Designing a minibinder against a bacterial nucleotidyltransferase domain

Target, a polymerase beta nucleotidyltransferase domain-containing protein: MMVENTGLSREDVHSIQQTLRRFPRISEAILYGSRAKGNYRPGSDIDLTLIGNELSHQDLLDIELALDDLLLPYKIDLSLHHQVDNPQLIDHINRVGKLFYKAAS

Starting binder: MYRVTLLSAYRRRNKALFFFEIEDPDGNVYPVAVAVRIEDGEIKEYKVESELTFEEVLRLVKPYLPVLVKLLQ

Here is the predicted structure of the unmutated complex.
């Protein structure tokens, strides 16, 4: 129930979530952009911002490689939420963002 | 006669993603995404996102993929 009307199959959503679960520094992942708004097109990117106070740039690179191994036919745009400094992007994420993943506990 | 147009391509290490547009003989246009896993310079796995079936897409684009992968080196 966390990710509906995004144009992504349940299998693809599950695969991404399980991959993120391998990285304990991730607290949450927020989906934003067209798939969160529901106005995506075929080929639209998957825009995710990762929440976790201890996430580093090396963590981001490692997570990107792990997601590439899924071989999804989408470009996944990852960012670290604590490094987002564009006010318009921050507002967009706050307005339309959907919880995509939350770490256990 | 089907027409295949490559719109964009990107590669990161062992994954390449190709975005095609396929026009069927009736003039219908289908956006198509193809992801490939590359190991030792060879394609080992395919995944497709399209309204067309996996088999239809591969029949139309597979002959071009090895060359495209080499061009993205």
């Amino acid at each position: 129930m966390m990710v509906e009307n995004t144009g992504l199959s349940r299998e693809d959503v599950h695969s991404i979530q399980q991959t993120l679960r391998r990285f304990p520094r991730i607290s949450e992942a927020i989906l934003y952009g067209s798939r969160a708004k529901g106005n995506y097109r075929p080929g639209s990117d998957i825009d995710l911002t990762l929440i976790g106070n201890e996430l580093s740039h090396q963590d981001l690179l490692d997570i990107e490689l792990a997601l590439d191994d899924l071989l999804l036919p989408y470009k996944i745009d990852l960012s670290l939420h604590h490094q987002v400094d564009n006010p318009q992007l921050i507002d967009h994420i706050n307005r339309v963002g959907k919880l995509f993943y939350k770490a256990a506990s | 006669m089907y027409r295949v147009t490559l719109l964009s391509a990107y590669r990161r290490r062992n994954k390449a993603l190709f975005f095609f547009e396929i026009e069927d003989p009736d003039g219908n246009v289908y956006p198509v995404a193809v992801a490939v896993r590359i190991e030792d310079g060879e394609i080992k796995e395919y995944k497709v996102e399209s309204e067309l079936t996996f088999e239809e897409v591969l029949r139309l684009v597979k002959p071009y993929l090895p060359v495209l992968v080499k061009l993205l080196q």

The binder lays a four-stranded sheet over the target's Leu71, Leu72, Pro73 and Tyr74, an exposed, largely hydrophobic loop. The target's acidic Glu64, Asp68 and Asp69 lie on one side, with Lys75 and Pro42 also within reach. All structures and binding effects here come from computation, not measurement.

Round 1. The binder's arginine 12 goes to tyrosine. On strand 1, the arginine forms salt bridges with the target's Glu64 and Asp68. The replacement is predicted to be very harmful, and no reliable binding arrangement emerges. A bulky, rigid ring probably suits this acidic patch poorly, though the effects of shape and lost charge cannot be separated.

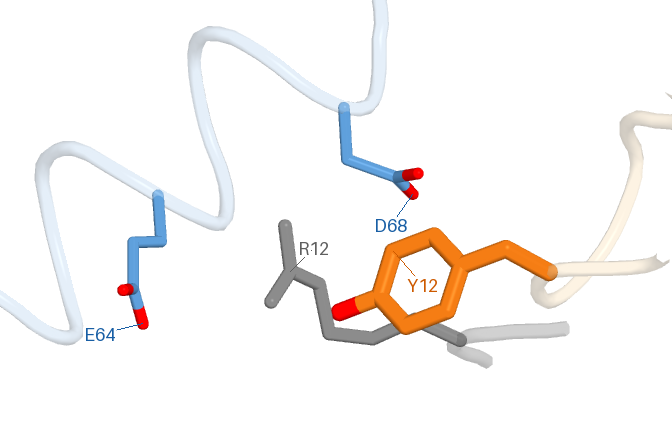
Arginine 12 to tyrosine near the target's Glu64 and Asp68, with the old side chain gray, the new one orange and target residues blue. The close-ups each come from a single predicted structure, whose polar contacts are dashed; the discussion ignores those that don't recur across predictions.

Round 2. Proline 25 goes to aspartate, alanine 35 to leucine, valine 36 to isoleucine and glutamate 45 to lysine. Binder Ala35 rests on the target's Leu71 and Pro73, Glu45 meets Leu71, Val36 grazes it, and Pro25 has no lasting contact. Together they are predicted to do great harm, leaving the binder's placement uncertain. Leucine may crowd the target loop, but any of the four could be responsible.

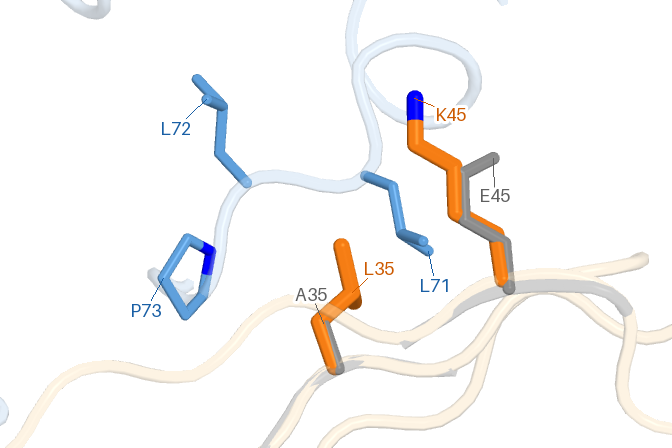
Alanine 35 to leucine and glutamate 45 to lysine, overlaid on the earlier pose by the target's Leu71, Leu72 and Pro73.

Round 3. Arginine 12 goes to valine, glutamate 45 to isoleucine, valine 48 to leucine and glutamate 49 to asparagine. Binder Arg12 pairs with the target's Glu64 and Asp68, Glu45 touches Leu71, Val48 brushes Pro73, and Glu49 lies against Pro73 and hydrogen-bonds to Tyr74. The set is predicted to be harmless but no gain, so the starting design remains the running best. The binder shifts: Val12 meets the target's Lys75 and Leu48 its Pro42, while Ile45 and Asn49 disengage. New contacts apparently offset the lost ones, so Arg12's salt bridges are not indispensable.

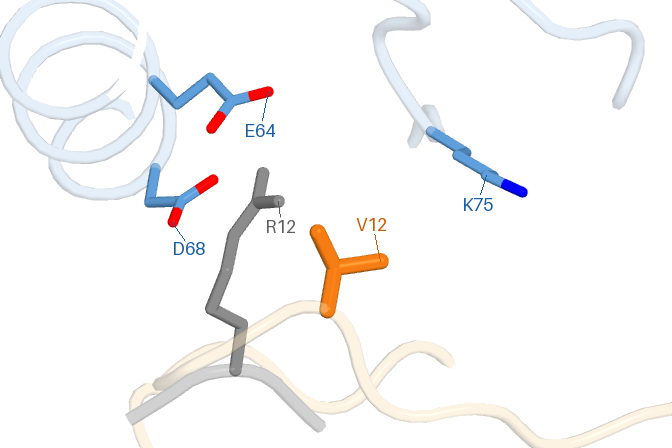
Arginine 12 to valine, with the target's Glu64, Asp68 and Lys75.

Round 4. Arginine 13 goes to lysine, leucine 17 to phenylalanine, glutamate 45 to aspartate and glutamate 49 to tyrosine. Binder Arg13 touches the target's Leu65, Leu17 spans Pro73 to Lys75, Glu45 meets Leu71, and Glu49 engages Pro73 and Tyr74. The predicted effect is severely harmful, with no dependable docking. Phenylalanine could be too large for Leu17's place, but no replacement is tested alone here.

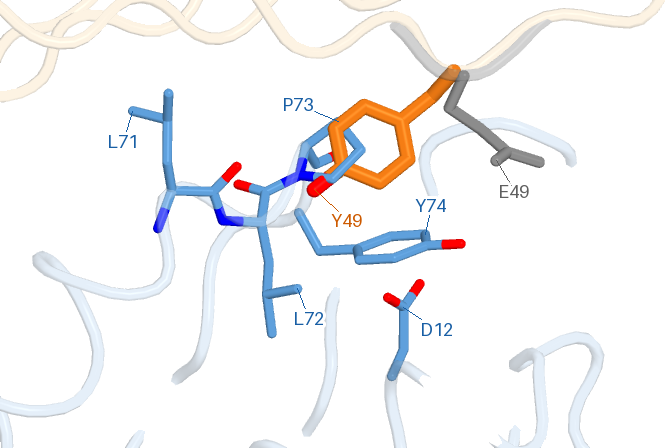
Glutamate 49 to tyrosine, overlaid on the earlier pose by the target's Asp12 and Leu71 to Tyr74.

Round 5. Lysine 15, on strand 2, goes to methionine. The lysine lies against the target's Asp68 and Leu71 and hydrogen-bonds to the backbone of Leu72 and Tyr74. This is predicted to be harmful. Methionine keeps the packing but loses the hydrogen bonds, and binder Arg12 loses its salt bridge to the target's Glu64. The inference is that lysine's charged tip matters, since methionine has similar reach but cannot donate to backbone carbonyls.

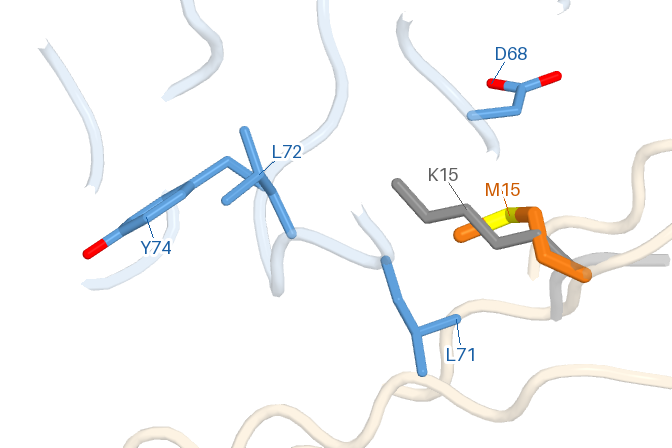
Lysine 15 to methionine, with the target's Asp68, Leu71, Leu72 and Tyr74.

Round 6. Lysine 47, on strand 4, goes to histidine. Its chain runs along the target's Leu71 and Pro73. On its own, this is predicted to be very harmful, and the complex cannot be modelled with confidence. A shorter, mostly neutral ring probably cannot replace a flexible chain that covers hydrophobic surface while keeping its charge exposed.

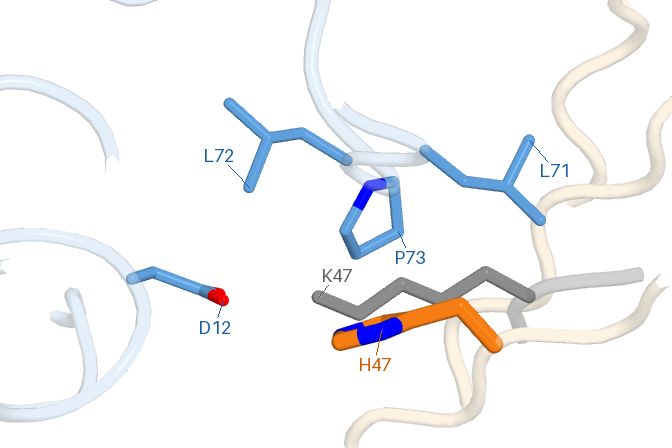
Lysine 47 to histidine, with the target's Asp12, Leu71, Leu72 and Pro73.

Round 7. Arginine 12 goes to lysine, arginine 37 to aspartate, glutamate 45 to methionine and glutamate 49 to phenylalanine. Binder Arg12 pairs with the target's Glu64 and Asp68, Arg37 hydrogen-bonds to Asp69's backbone and shares Leu71 with Glu45, and Glu49 engages Pro73 and Tyr74. The combination is predicted to be highly harmful and yields no settled pose. One suspect is binder Asp37, which would bring negative charge toward an acidic helix.

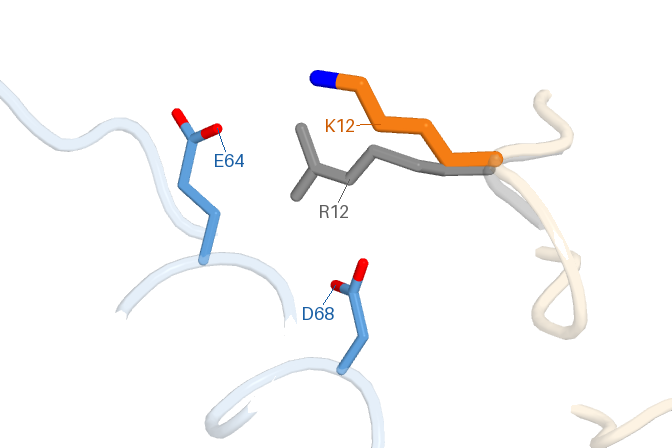
Arginine 12 to lysine, overlaid on the earlier pose by the target's Glu64 and Asp68.

Round 8. Alanine 33 goes to isoleucine, valine 36 to glutamine, arginine 37 to threonine and lysine 47 to leucine. Binder Ala33 and Val36 only skim the target's Pro73 and Leu71 respectively, Arg37 holds Asp69's backbone and Leu71, and Lys47 covers Leu71 and Pro73. The prediction is that these are harmful. The binder docks differently, with Ile33 on the target's His92, Leu47 on its Gly33 and Ser34, and Gln36 and Thr37 disengaged. Losing both long basic side chains may release the original site.

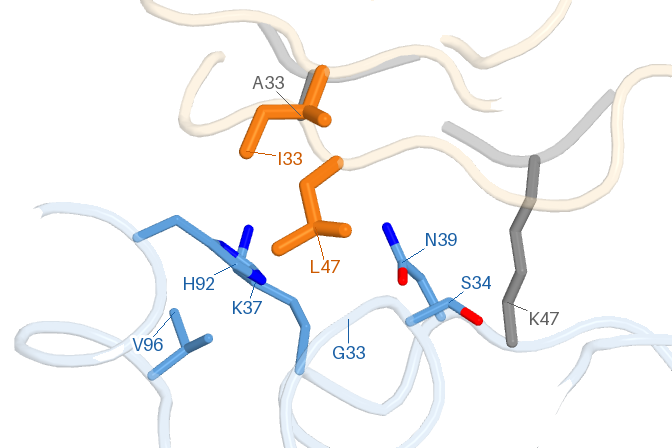
Lysine 47 to leucine and alanine 33 to isoleucine, with the old binder overlaid on the new pose near the target's Gly33, Ser34 and His92.

Round 9. Arginine 13 goes to tryptophan, lysine 15 to glutamate, tyrosine 46 to leucine and lysine 47 to isoleucine. Binder Arg13 touches the target's Leu65, both lysines grip the Leu71 loop, and Tyr46 makes no regular contact. The group is predicted to be very harmful, and no convincing complex forms. That fits rounds 5 and 6, where replacing either lysine alone is costly.

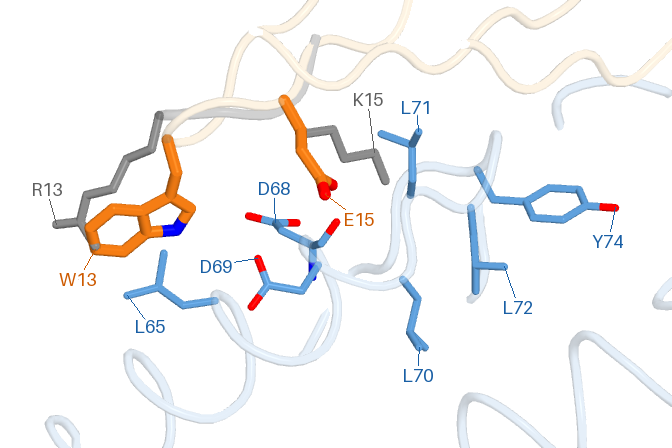
Lysine 15 to glutamate and arginine 13 to tryptophan, overlaid on the earlier pose by the target's Leu65, Asp68 and Leu71.

Round 10. Glutamate 49, on strand 4, goes to tyrosine. The glutamate lies against the target's Pro73 and Tyr74 and hydrogen-bonds to the latter. The replacement is predicted to be helpful and gives a new running best. Binder Tyr49 rests on the target's Leu72 and Pro73 and hydrogen-bonds to Leu71's backbone, while Arg12 gains a bond to Ile76's backbone. Tyrosine plausibly suits this loop by pairing a hydrophobic ring with a polar tip. Round 4's predicted loss therefore seems to involve its other replacements.

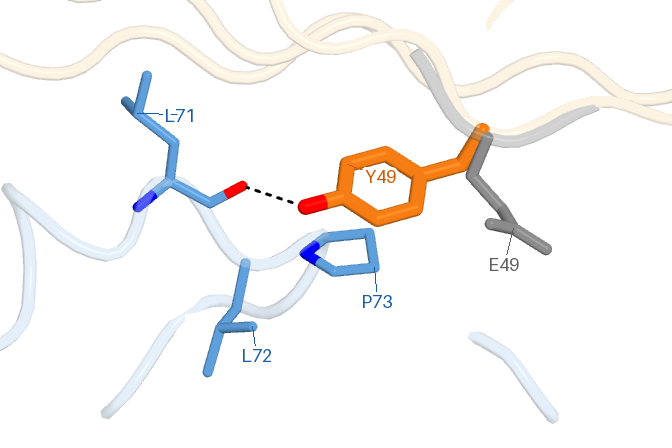
Glutamate 49 to tyrosine, with the old binder overlaid on the new pose by the target's Leu71, Leu72 and Pro73.

Round 11. Lysine 15 goes to glutamate, leucine 17 to valine, arginine 37 to asparagine and lysine 47 to aspartate. Binder Lys15, Arg37 and Lys47 all touch the target's Leu71, with the lysines also bonding to the loop's backbone, and Leu17 covers Pro73 and Tyr74. Great harm is predicted, and the binder finds no clear position. Carboxylates in place of the lysines would probably repel the carbonyls and acids nearby.

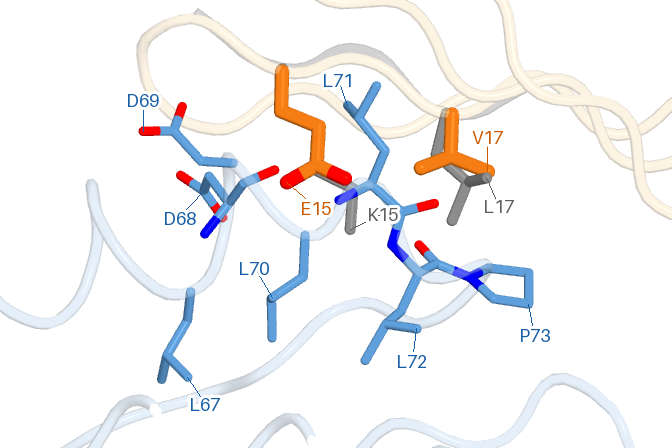
Lysine 15 to glutamate and leucine 17 to valine, overlaid on the earlier pose by the target's Leu67 to Pro73.

Round 12. Asparagine 14 goes to tyrosine, lysine 15 to glutamate, arginine 37 to serine and lysine 47 to arginine. Binder Asn14 grazes the target's Leu65, and the other three surround Leu71, with Lys15 also against Asp68. This set is predicted to be strongly harmful, with no trustworthy pose. Reversing the charge at binder position 15 is again a plausible cause, so Arg47 cannot be judged separately.

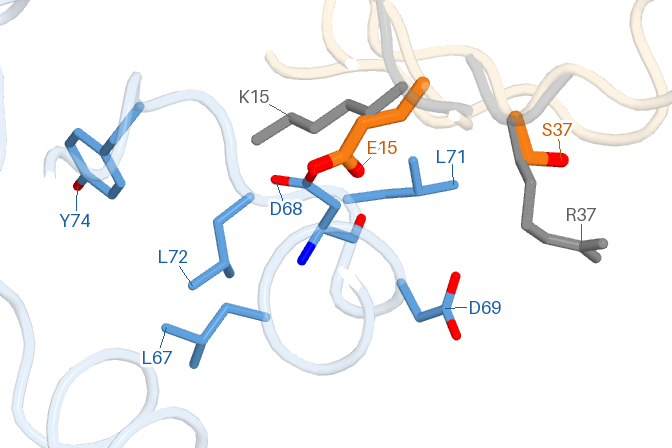
Lysine 15 to glutamate and arginine 37 to serine, overlaid on the earlier pose by the target's Asp68, Asp69 and Leu71.

Round 13. Tyrosine 10 goes to glutamate, phenylalanine 19 to leucine, valine 48 to leucine and tyrosine 49 back to glutamate. Binder Tyr10 leans on the target's Lys75, Phe19 brushes Pro73, Val48 has no lasting contact, and Tyr49 holds Leu71 to Pro73. Together they are predicted to be helpful, and all four enter the running best.

The pose shifts. Binder Glu10 forms a salt bridge with the target's Lys75, while Glu49 forms one with its Arg35, bonds to Gly43's backbone and touches Pro42, Pro73 and Tyr74. The new leucines make only glancing contact. Binder Arg12 leaves the target's Glu64, Arg13 pairs with Asp68, and Lys15 bonds to the backbone of Asp68 and Leu70. Better charge matching may explain the gain, and the preferred residue at binder position 49 seems to depend on the pose.

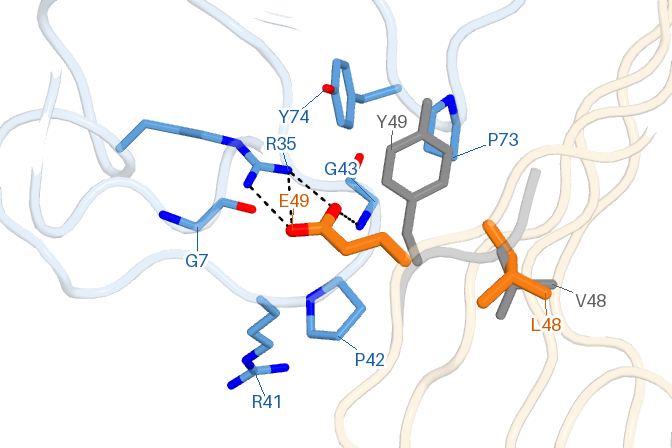
Tyrosine 49 to glutamate and valine 48 to leucine, with the old binder overlaid on the new pose by the target's Arg35, Pro42, Gly43 and Pro73.

Round 14. Glutamate 10 goes to threonine, alanine 35 to tyrosine, lysine 47 to methionine and glutamate 49 to isoleucine. Binder Glu10, Lys47 and Glu49 pair with the target's Lys75, Asp12 and Arg35 respectively, and Ala35 sits on Leu71 and Pro73. The replacements are predicted to be very harmful, leaving the docking unresolved. They remove these charge pairs and add bulk over the loop, and either could explain the result.

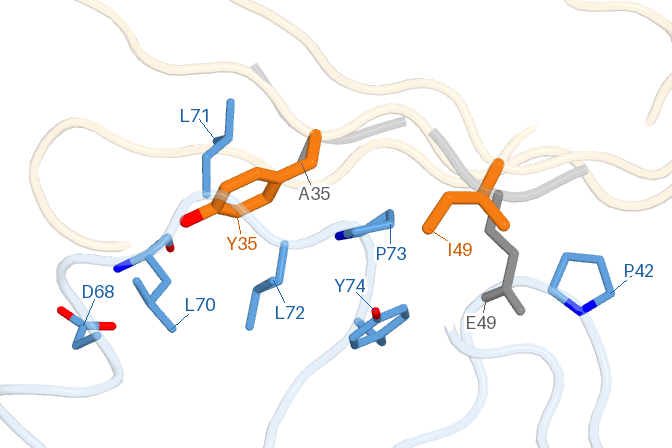
Glutamate 49 to isoleucine and alanine 35 to tyrosine, overlaid on the earlier pose by the target's Pro42, Leu71 and Pro73.

Round 15. Valine 4 goes to isoleucine, proline 31 to aspartate, leucine 58 to methionine and lysine 62 to glutamate. Only binder Pro31, on strand 3, steadily touches the target, at Pro42. The set is predicted to be helpful and is carried into the running best. Binder Asp31 keeps that contact and adds a salt bridge to the target's Arg41, while the others stay off the interface. The new charge pair is the likeliest explanation, although effects on the binder's fold cannot be excluded.

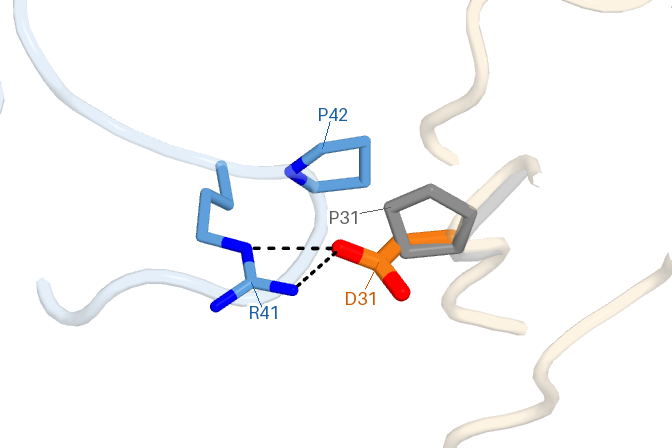
Proline 31 to aspartate, with the target's Arg41 and Pro42.

Round 16. Leucine 19 goes to phenylalanine, alanine 33 to glycine, glutamate 45 to aspartate and glutamate 49 to alanine. Binder Leu19 skims the target's Pro42, Ala33 touches Pro73, Glu45 meets Leu71, and Glu49 holds Arg35, Pro42, Gly43 and Pro73. A large harmful effect is predicted, with no assured placement. Alanine cannot make Glu49's polar contacts, and glycine may loosen the strand, but their shares are unknown.

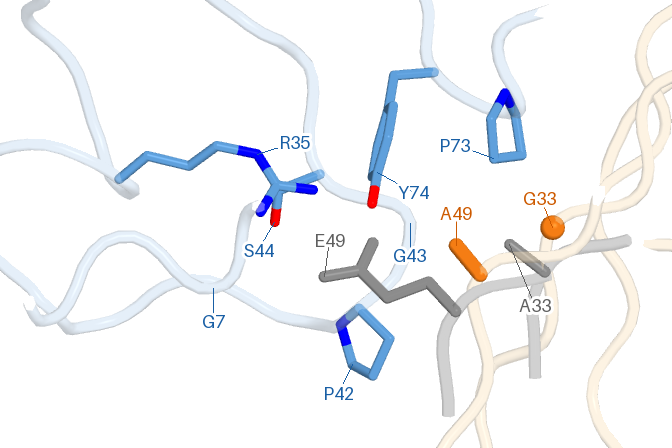
Glutamate 49 to alanine and alanine 33 to glycine, with the target's Arg35, Pro42, Gly43 and Pro73.

The best design overall comes from round 15: MYRITLLSAERRRNKALFLFEIEDPDGNVYDVAVAVRIEDGEIKEYKLESELTFEEVMRLVEPYLPVLVKLLQ

It differs from the start at Ile4, Glu10, Leu19, Asp31, Leu48, Met58 and Glu62. Its interface is modelled with confidence, and it is predicted to bind far better than the starting binder.

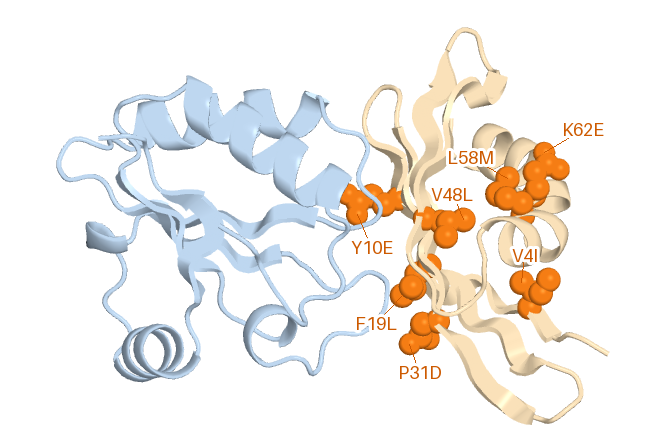
The final complex, with the target pale blue, the binder pale orange and side chains that differ from the start as orange spheres.

The predictions favor a sheet that covers the target's Leu71 and Pro73 and matches the charges around them. At the center, that means binder Leu17, small Ala33 and Ala35, and the long chains of Arg37 and Glu45. Lysines at binder positions 15 and 47 have the most direct support, since replacing either alone is predicted to hurt. Lys15 pairs with the target's Asp68 and bonds to backbone carbonyls, while Lys47 covers Leu71 and reaches Asp12. Binder Arg12 and Arg13 also face Asp68.

Toward the target's Lys75, Arg41 and Arg35, the predictions favor acids at binder positions 10, 31 and 49 respectively, though these gains come in groups and tyrosine serves at 49 in an earlier pose. They argue against tyrosine at binder position 12, methionine at 15 and histidine at 47. On weaker evidence from combined replacements, they also discourage acids at 15, 37 or 47 and added bulk at 35.